# Side-chain replacements in a minibinder against a Rhodospirillales response regulator receiver domain

Target sequence: MGTALIAEDDSQIRDLVSRWLEGSGWRVVAVDDGHDAIQLLAETPVDLVVADLFLKGDCGLGLLRRVNPHLTGMPVIILGQGGDGSALDYGRIATLLGAAGVLTRPFDRNEFLHTLAAALEPRTPGGQP

Starting binder sequence: SKEILKKIKKQIDIVIDYIIALRKVIHKIRKLMKEGNKKKAKIYIKKYIKILKVLVEHLEKLEELKEELKNQ

Computed backbone of the complex, before any changes:
Amino acid sequence: MGTALIAEDDSQIRDLVSRWLEGSGWRVVAVDDGHDAIQLLAETPVDLVVADLFLKGDCGLGLLRRVNPHLTGMPVIILGQGGDGSALDYGRIATLLGAAGVLTRPFDRNEFLHTLAAALEPRTPGGQP
Amino acid sequence: SKEILKKIKKQIDIVIDYIIALRKVIHKIRKLMKEGNKKKAKIYIKKYIKILKVLVEHLEKLEELKEELKNQ
Repeated sequence: MGTALIAEDDSQIRDLVSRWLEGSGWRVVAVDDGHDAIQLLAETPVDLVVADLFLKGDCGLGLLRRVNPHLTGMPVIILGQGGDGSALDYGRIATLLGAAGVLTRPFDRNEFLHTLAAALEPRTPGGQP
Repeated sequence: SKEILKKIKKQIDIVIDYIIALRKVIHKIRKLMKEGNKKKAKIYIKKYIKILKVLVEHLEKLEELKEELKNQ
């Protein structure tokens, strides 16, 4: 395990996800501001990012752009809200942008841990059915 | 390979910029509707539709590039 960065402004979700990650052996660094998250990425080795897609505006999108998962291989899990009244499927879009996992609220511990396990698995392109 | 990853990065930047622009327009529409300014809100709804159409085209291109990468 390594260091997980959590960027989430809802303190209850931030605390729950932190505890679930710590219980799985991760060292957790948590922020509620996307600018702080970007600064932490520049200053601290991070092995996992868990972020709200629209943290204080569009900071989750900014984190995906900054991390560049297609190039870096950094697993990013996006915490989404169910719909914002637009026609866009933001879960599918987050995946297209390089997220390794997407969870839409509400979610429980088991859903988070299954998403995390899937996000951390190495890809095996030749092994797909 | 490296060329596809560069194309994907460029396409992701474009998609993110359009999503940010779209959400600014949504916010403006909600504000104008709350203020009762339906005439101005209709102007921004037309802008929303134009941005959305372009965004969908860029999302489709990104899907194509990701499928090309998957097949390498």

All structures and binding changes described here are computed predictions, not laboratory measurements.

## I16F, R30Y and Y48W

Together, I16F, R30Y and Y48W probably make no difference to binding. In the binder's first helix, Phe16 keeps the contacts of isoleucine with target Leu61, Arg65 and Leu97 and adds Leu64, while Tyr30, like the arginine before it, hydrogen-bonds to the target's Asp84 backbone. In the second helix, Trp48 rests against target Ser86, which tyrosine only grazed. Binder Lys66 loses hydrogen bonds, perhaps offsetting these gains. The template, meaning the best design so far, remains the starting sequence.

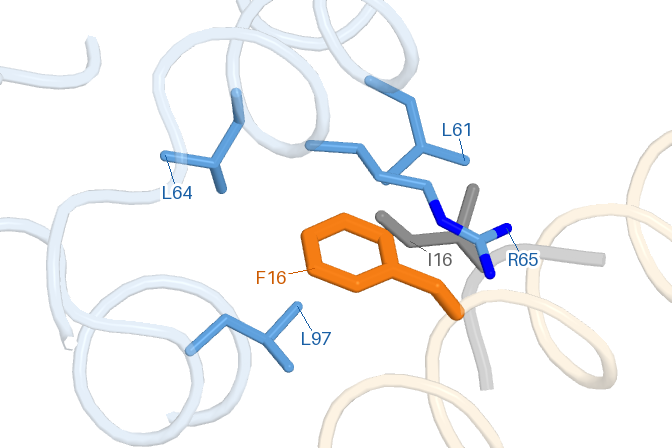
I16F beside target Leu61, Leu64, Arg65 and Leu97, with the old side chain gray, the new one orange and target residues blue. In every panel, a dashed line is a polar contact in that particular model; the text goes by what most predictions agree on, which may be fewer bonds.

## L5H and K9Y

The L5H/K9Y variant is expected to keep the affinity of the template. Early in the first helix, His5 trades a nonpolar contact with target His70 for a hydrogen bond, and Tyr9 reaches target Leu71 as well as Asn68. Binder Lys66 loses its own bond to His70, so one partner may simply displace another. Neither replacement is kept.

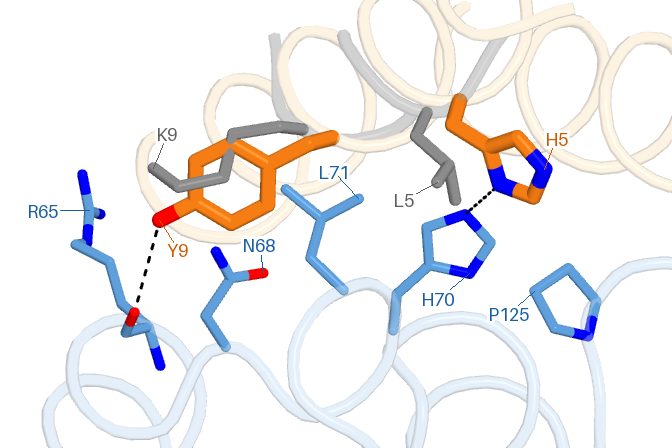
K9Y and L5H near target Asn68, His70 and Leu71.

## L59Y and K66Y

With L59Y and K66Y, the predicted outlook for binding is strongly negative. The variant cannot be placed reliably on the target, so its contacts are unknown. In the template, Leu59 lies against target Ile93, and Lys66 touches target His70 and Leu96 and bonds to the backbone of Thr95 and Leu96. Bulky, rigid rings may fit poorly here, although either could be responsible. Both are discarded.

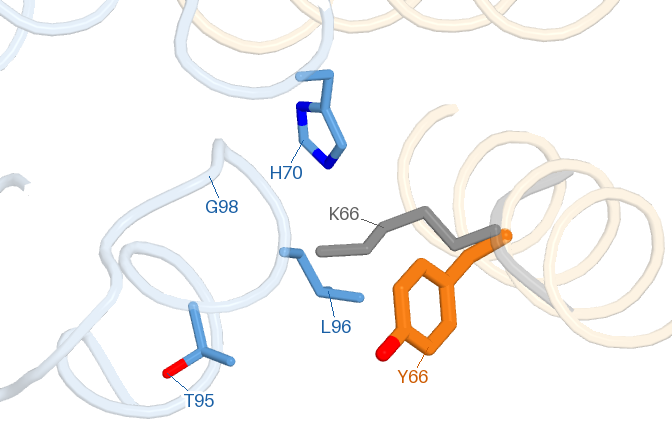
K66Y laid onto the template's pose, with target His70, Thr95, Leu96 and Gly98.

## L5A, K9R and I19A

L5A, K9R and I19A together probably impair binding severely. Again no dependable binding arrangement emerges. The original residues meet target His70, Asn68 and Leu61, respectively. Shortening Ile19 could leave a cavity beside Leu61, but its effect cannot be separated from the others. The template stands.

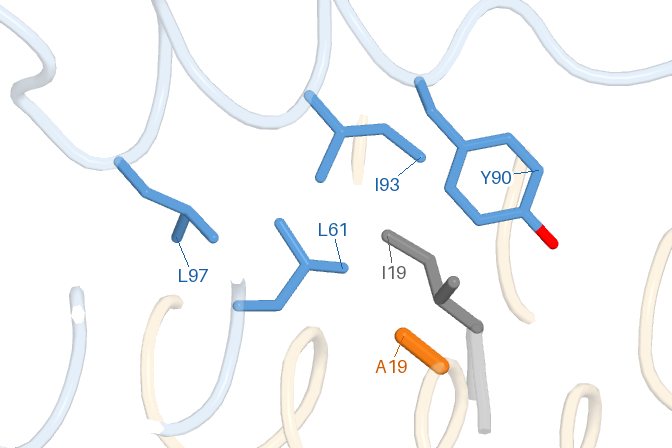
I19A with target Leu61, Tyr90, Ile93 and Leu97.

## L69E

The L69E variant is predicted to gain affinity for the target. Leu69, near the end of the binder's second helix, has no lasting contact, whereas glutamate hydrogen-bonds to target His70. A carboxylate suits the histidine's ring NH, which plausibly explains the gain even though binder Lys66 gives up its bond to His70 and Lys9 eases away from target Asn68. This variant becomes the template.

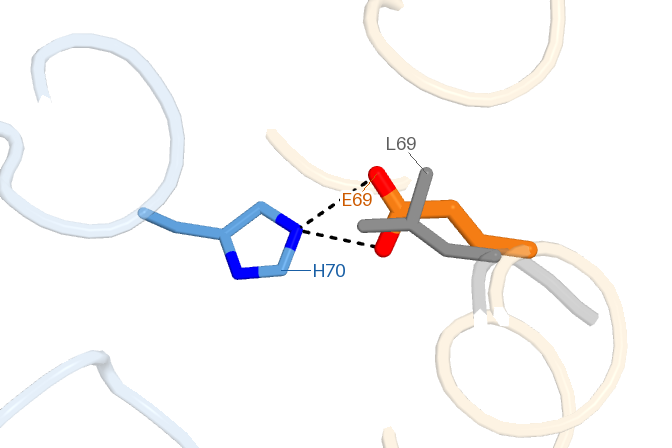
L69E beside target His70.

## L59I

For L59I, the predicted outlook is neutral. Isoleucine sits against target Ile93 just as leucine does, suggesting that the site accepts either aliphatic shape at this size. Binder Lys9 regains its contact with target Asn68 without evident benefit, and Leu59 stays.

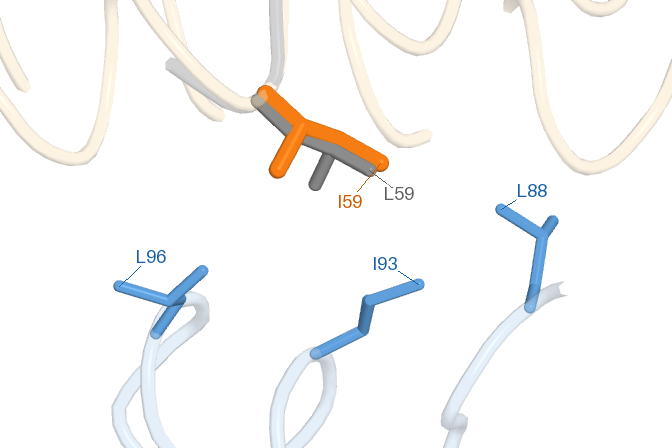
L59I with target Leu88, Ile93 and Leu96.

## D13E, I26E and K70R

D13E, I26E and K70R probably leave binding unchanged. The longer Glu13 only brushes target Arg65, with which aspartate forms a salt bridge. Binder positions 26 and 70 go from marginal contact to nothing persistent, and binder Arg23 and Arg30 lose their links to target Asp84. The contacts do not explain why these losses cost so little. The variant is set aside.

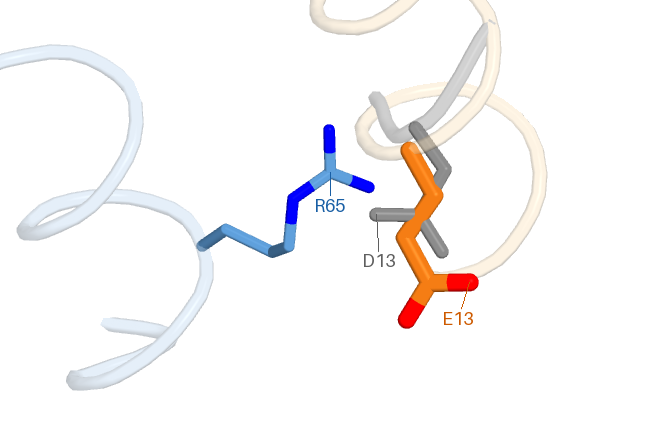
D13E beside target Arg65.

## L5S, R23E and L59I

The L5S/R23E/L59I variant is expected to lose affinity. Binder Arg23 forms salt bridges with target Asp58 and Asp84. Glutamate still touches target Phe54 and finds a hydrogen bond to Tyr90, but brings negative charge to an acidic patch. Ser5 largely gives up leucine's contact with target Leu71. Since L59I is neutral alone, the loss more likely arises at position 23 or 5. The template is retained.

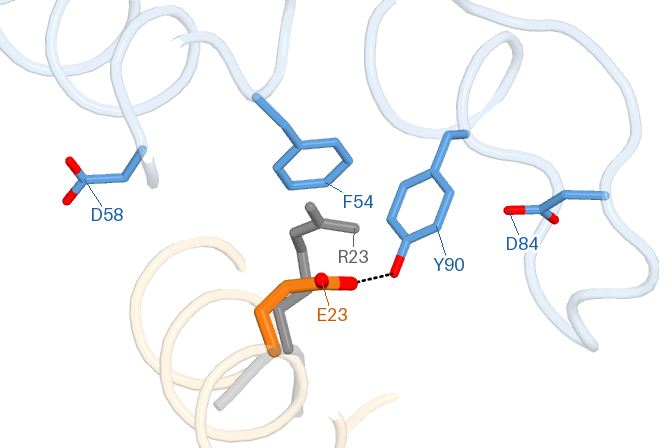
R23E among target Phe54, Asp58, Asp84 and Tyr90.

## L5N, K9R and R23Q

The predicted outlook for L5N, K9R and R23Q is negative. Gln23 also touches target Phe54 and bonds to Tyr90, but, being uncharged, cannot form the salt bridges. Asn5 loses hold of target Leu71, and Arg9, like lysine, only skims target Asn68. Charge repulsion thus seems unnecessary for a loss: removing Arg23 may suffice, although both variants that do so also remove Leu5. None of these replacements is adopted.

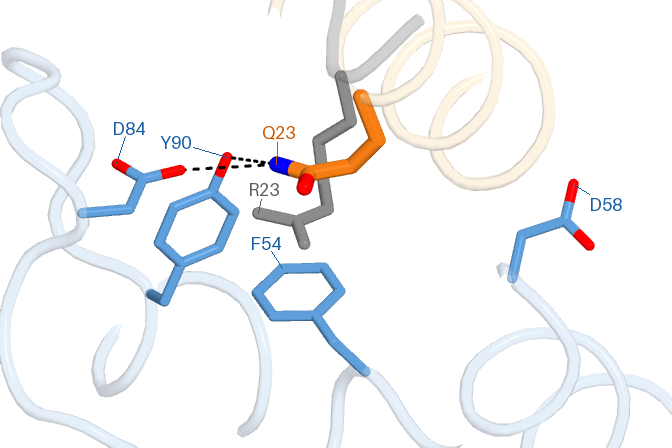
R23Q among target Phe54, Asp58, Asp84 and Tyr90.

## E63M

E63M probably impairs binding. Methionine preserves the second helix's contact with target Leu96 but cannot reproduce the salt bridge from glutamate to target Arg92. As the replacement is made alone, it offers fairly direct evidence that the charge pair matters. Glu63 stays.

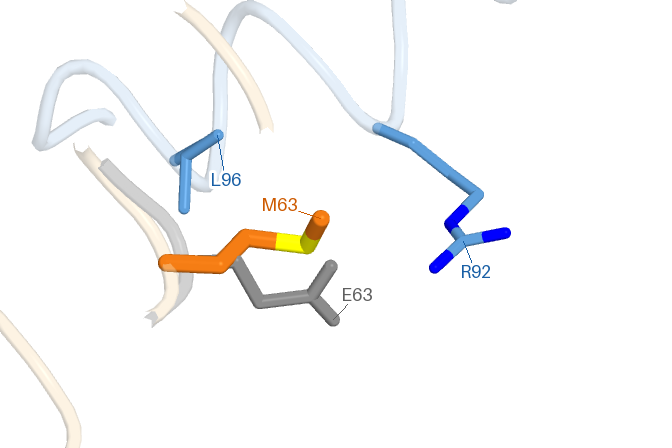
E63M with target Arg92 and Leu96.

## K10A and V56R

The K10A/V56R variant is predicted to gain affinity. Binder position 10 has no regular target contact before or after. Valine at position 56 has none either, but the longer arginine reaches a target loop and hydrogen-bonds to the Ala87 backbone, as binder Tyr48 now also does. Exposed backbone carbonyls suit such donors, making V56R the likelier contributor, though it is not tested alone. Both replacements enter the template.

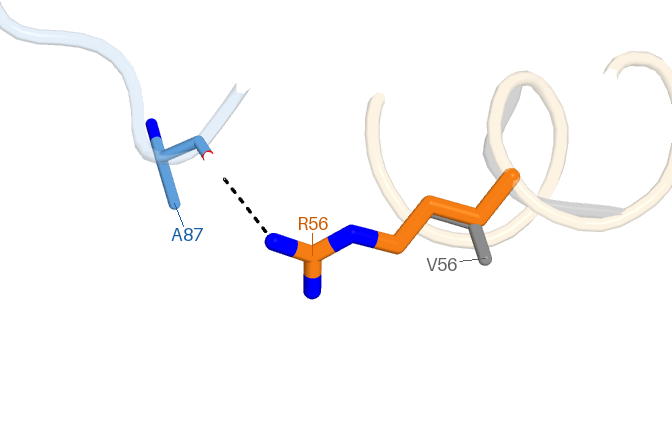
V56R beside target Ala87.

## I12S, K66R and E69Y

For I12S, K66R and E69Y, the predicted outlook is neutral. Ser12 keeps only a trace of isoleucine's contact with target Leu97. Tyr69 loses the hydrogen bond to target His70, while Arg66 gains one and gives up lysine's bonds to the target backbone. The exchange of His70 partners may explain the even result. The template is unchanged.

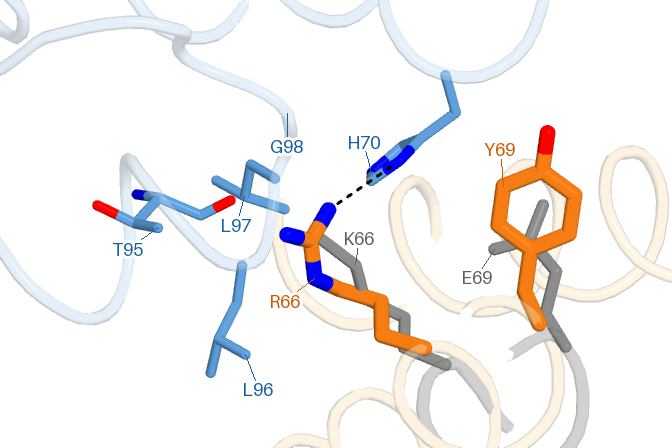
K66R and E69Y with target His70, Thr95, Leu96 and Leu97.

## K9S, I12S and L22F

K9S, I12S and L22F together probably improve binding. Ser9 hydrogen-bonds to target Asn68, which lysine merely touched, and also meets Leu71. Ser12 exchanges contact with target Leu97 for a hydrogen bond to His70. Farther along the first helix, Phe22 extends leucine's contact with target Leu88 to Ser86. Small hydroxyl groups appear to suit the polar patch, and a broad ring the loop, even as binder Lys66 loses its backbone bonds. No replacement can be credited individually, and all three join the template.

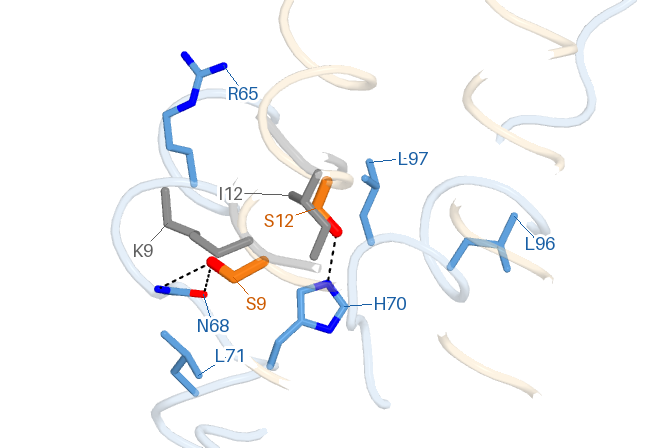
K9S and I12S near target Asn68, His70, Leu71 and Leu97.

## D13N, L59I and K66R

The D13N/L59I/K66R variant is expected to match the template's affinity. Neutral Asn13 loses the salt bridge and backbone hydrogen bond to target Arg65, while Ile59 maintains contact with target Ile93. Arg66 adds contact with target His70 and bonds to the Thr95 and Leu96 backbone. Binder Asp17 still pairs with Arg65, which may make the charge at position 13 dispensable. The variant is not carried forward.

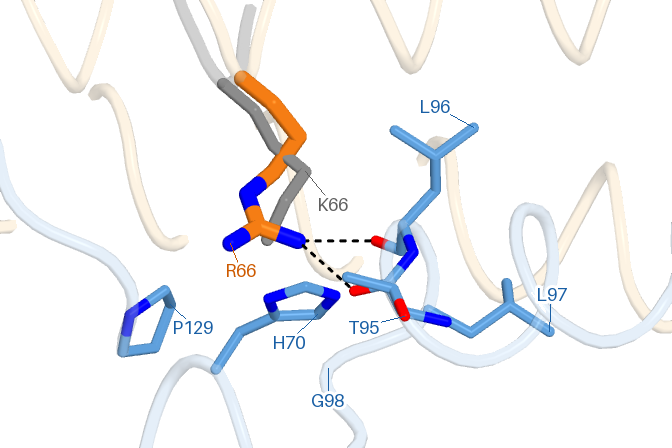
K66R with target His70, Thr95, Leu96 and Leu97.

## I20Q, F22L and L59R

The predicted outlook for I20Q, F22L and L59R is strongly negative. No trustworthy model of the complex results. Binder Ile20 has only slight contact with target Asp58 and Leu61, and leucine at position 22 is tolerated in earlier templates. Suspicion therefore falls on Arg59, which would put a long, charged side chain against hydrophobic target Ile93, though this remains an inference. All three are dropped.

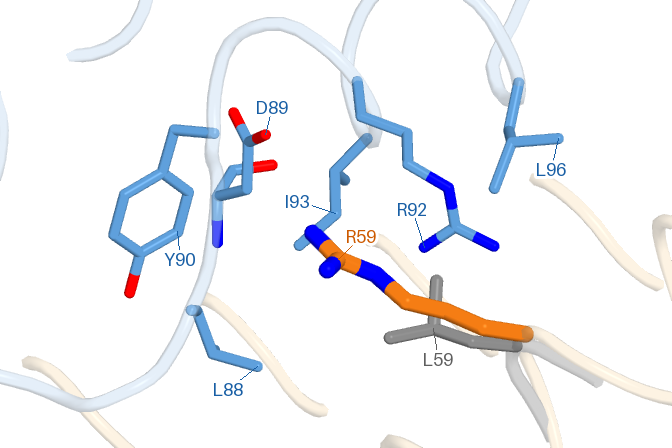
L59R laid onto the template's pose, with target Leu88, Arg92, Ile93 and Leu96.

## K66R

K66R alone probably makes no difference to binding. Lysine lies against target Leu96, whereas arginine leans on His70 and hydrogen-bonds to the Thr95 and Leu96 backbone. Added hydrogen bonds need not strengthen a modelled interface, perhaps because they replace bonds to water. Lys66 is retained.

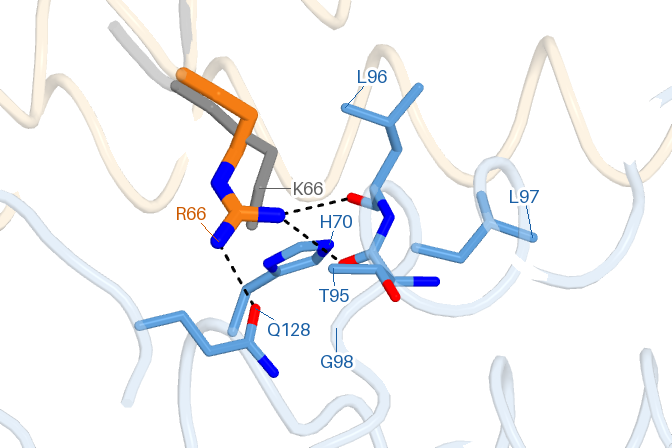
K66R alone, with target His70, Thr95, Leu96 and Leu97.

## The resulting design

The best design overall carries K9S, K10A, I12S, L22F, V56R and L69E. It is predicted to bind far better than the starting sequence, and its interface is modelled with confidence.

Final binder sequence: SKEILKKISAQSDIVIDYIIAFRKVIHKIRKLMKEGNKKKAKIYIKKYIKILKVLREHLEKLEELKEEEKNQ

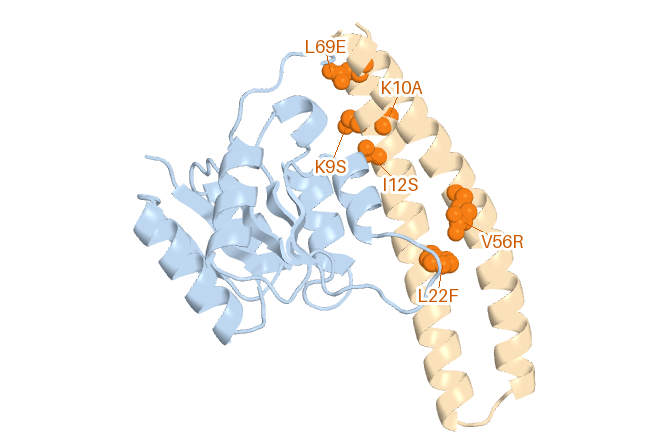
The final complex, with the target pale blue, the binder pale orange and side chains that differ from the start as orange spheres.

## What the target asks of a binder

The predictions favor a hydrophobic center, with binder Val15, Ile16 and Ile19 covering target Leu61 and Leu97, and Leu52, Leu55, Leu59 and Leu62 covering target Leu88, Ile93 and Leu96. Position 59 accepts leucine or isoleucine. Tyrosine or arginine there, and alanine at position 19, are best avoided, although each appears only alongside other replacements.

Around this center, the models favor complementary charges: binder Glu63 opposite target Arg92, Arg23 opposite target Asp58 and Asp84, and an acidic residue, such as Asp17, opposite target Arg65. Removing the charge at position 63 lowers predicted affinity, as does changing Arg23 together with Leu5. Position 13 is more forgiving, and position 66 takes lysine or arginine.

At the edges, the predictions favor hydrogen-bonding partners for target Asn68 and His70, supplied by binder Ser9 and Ser12, in combination with Phe22 against the target's Ser86 and Leu88. Glu69 and Arg56 also arrive with predicted gains, though their hydrogen bonds are not among the final model's steady contacts. Extra contacts alone do not guarantee better predicted binding.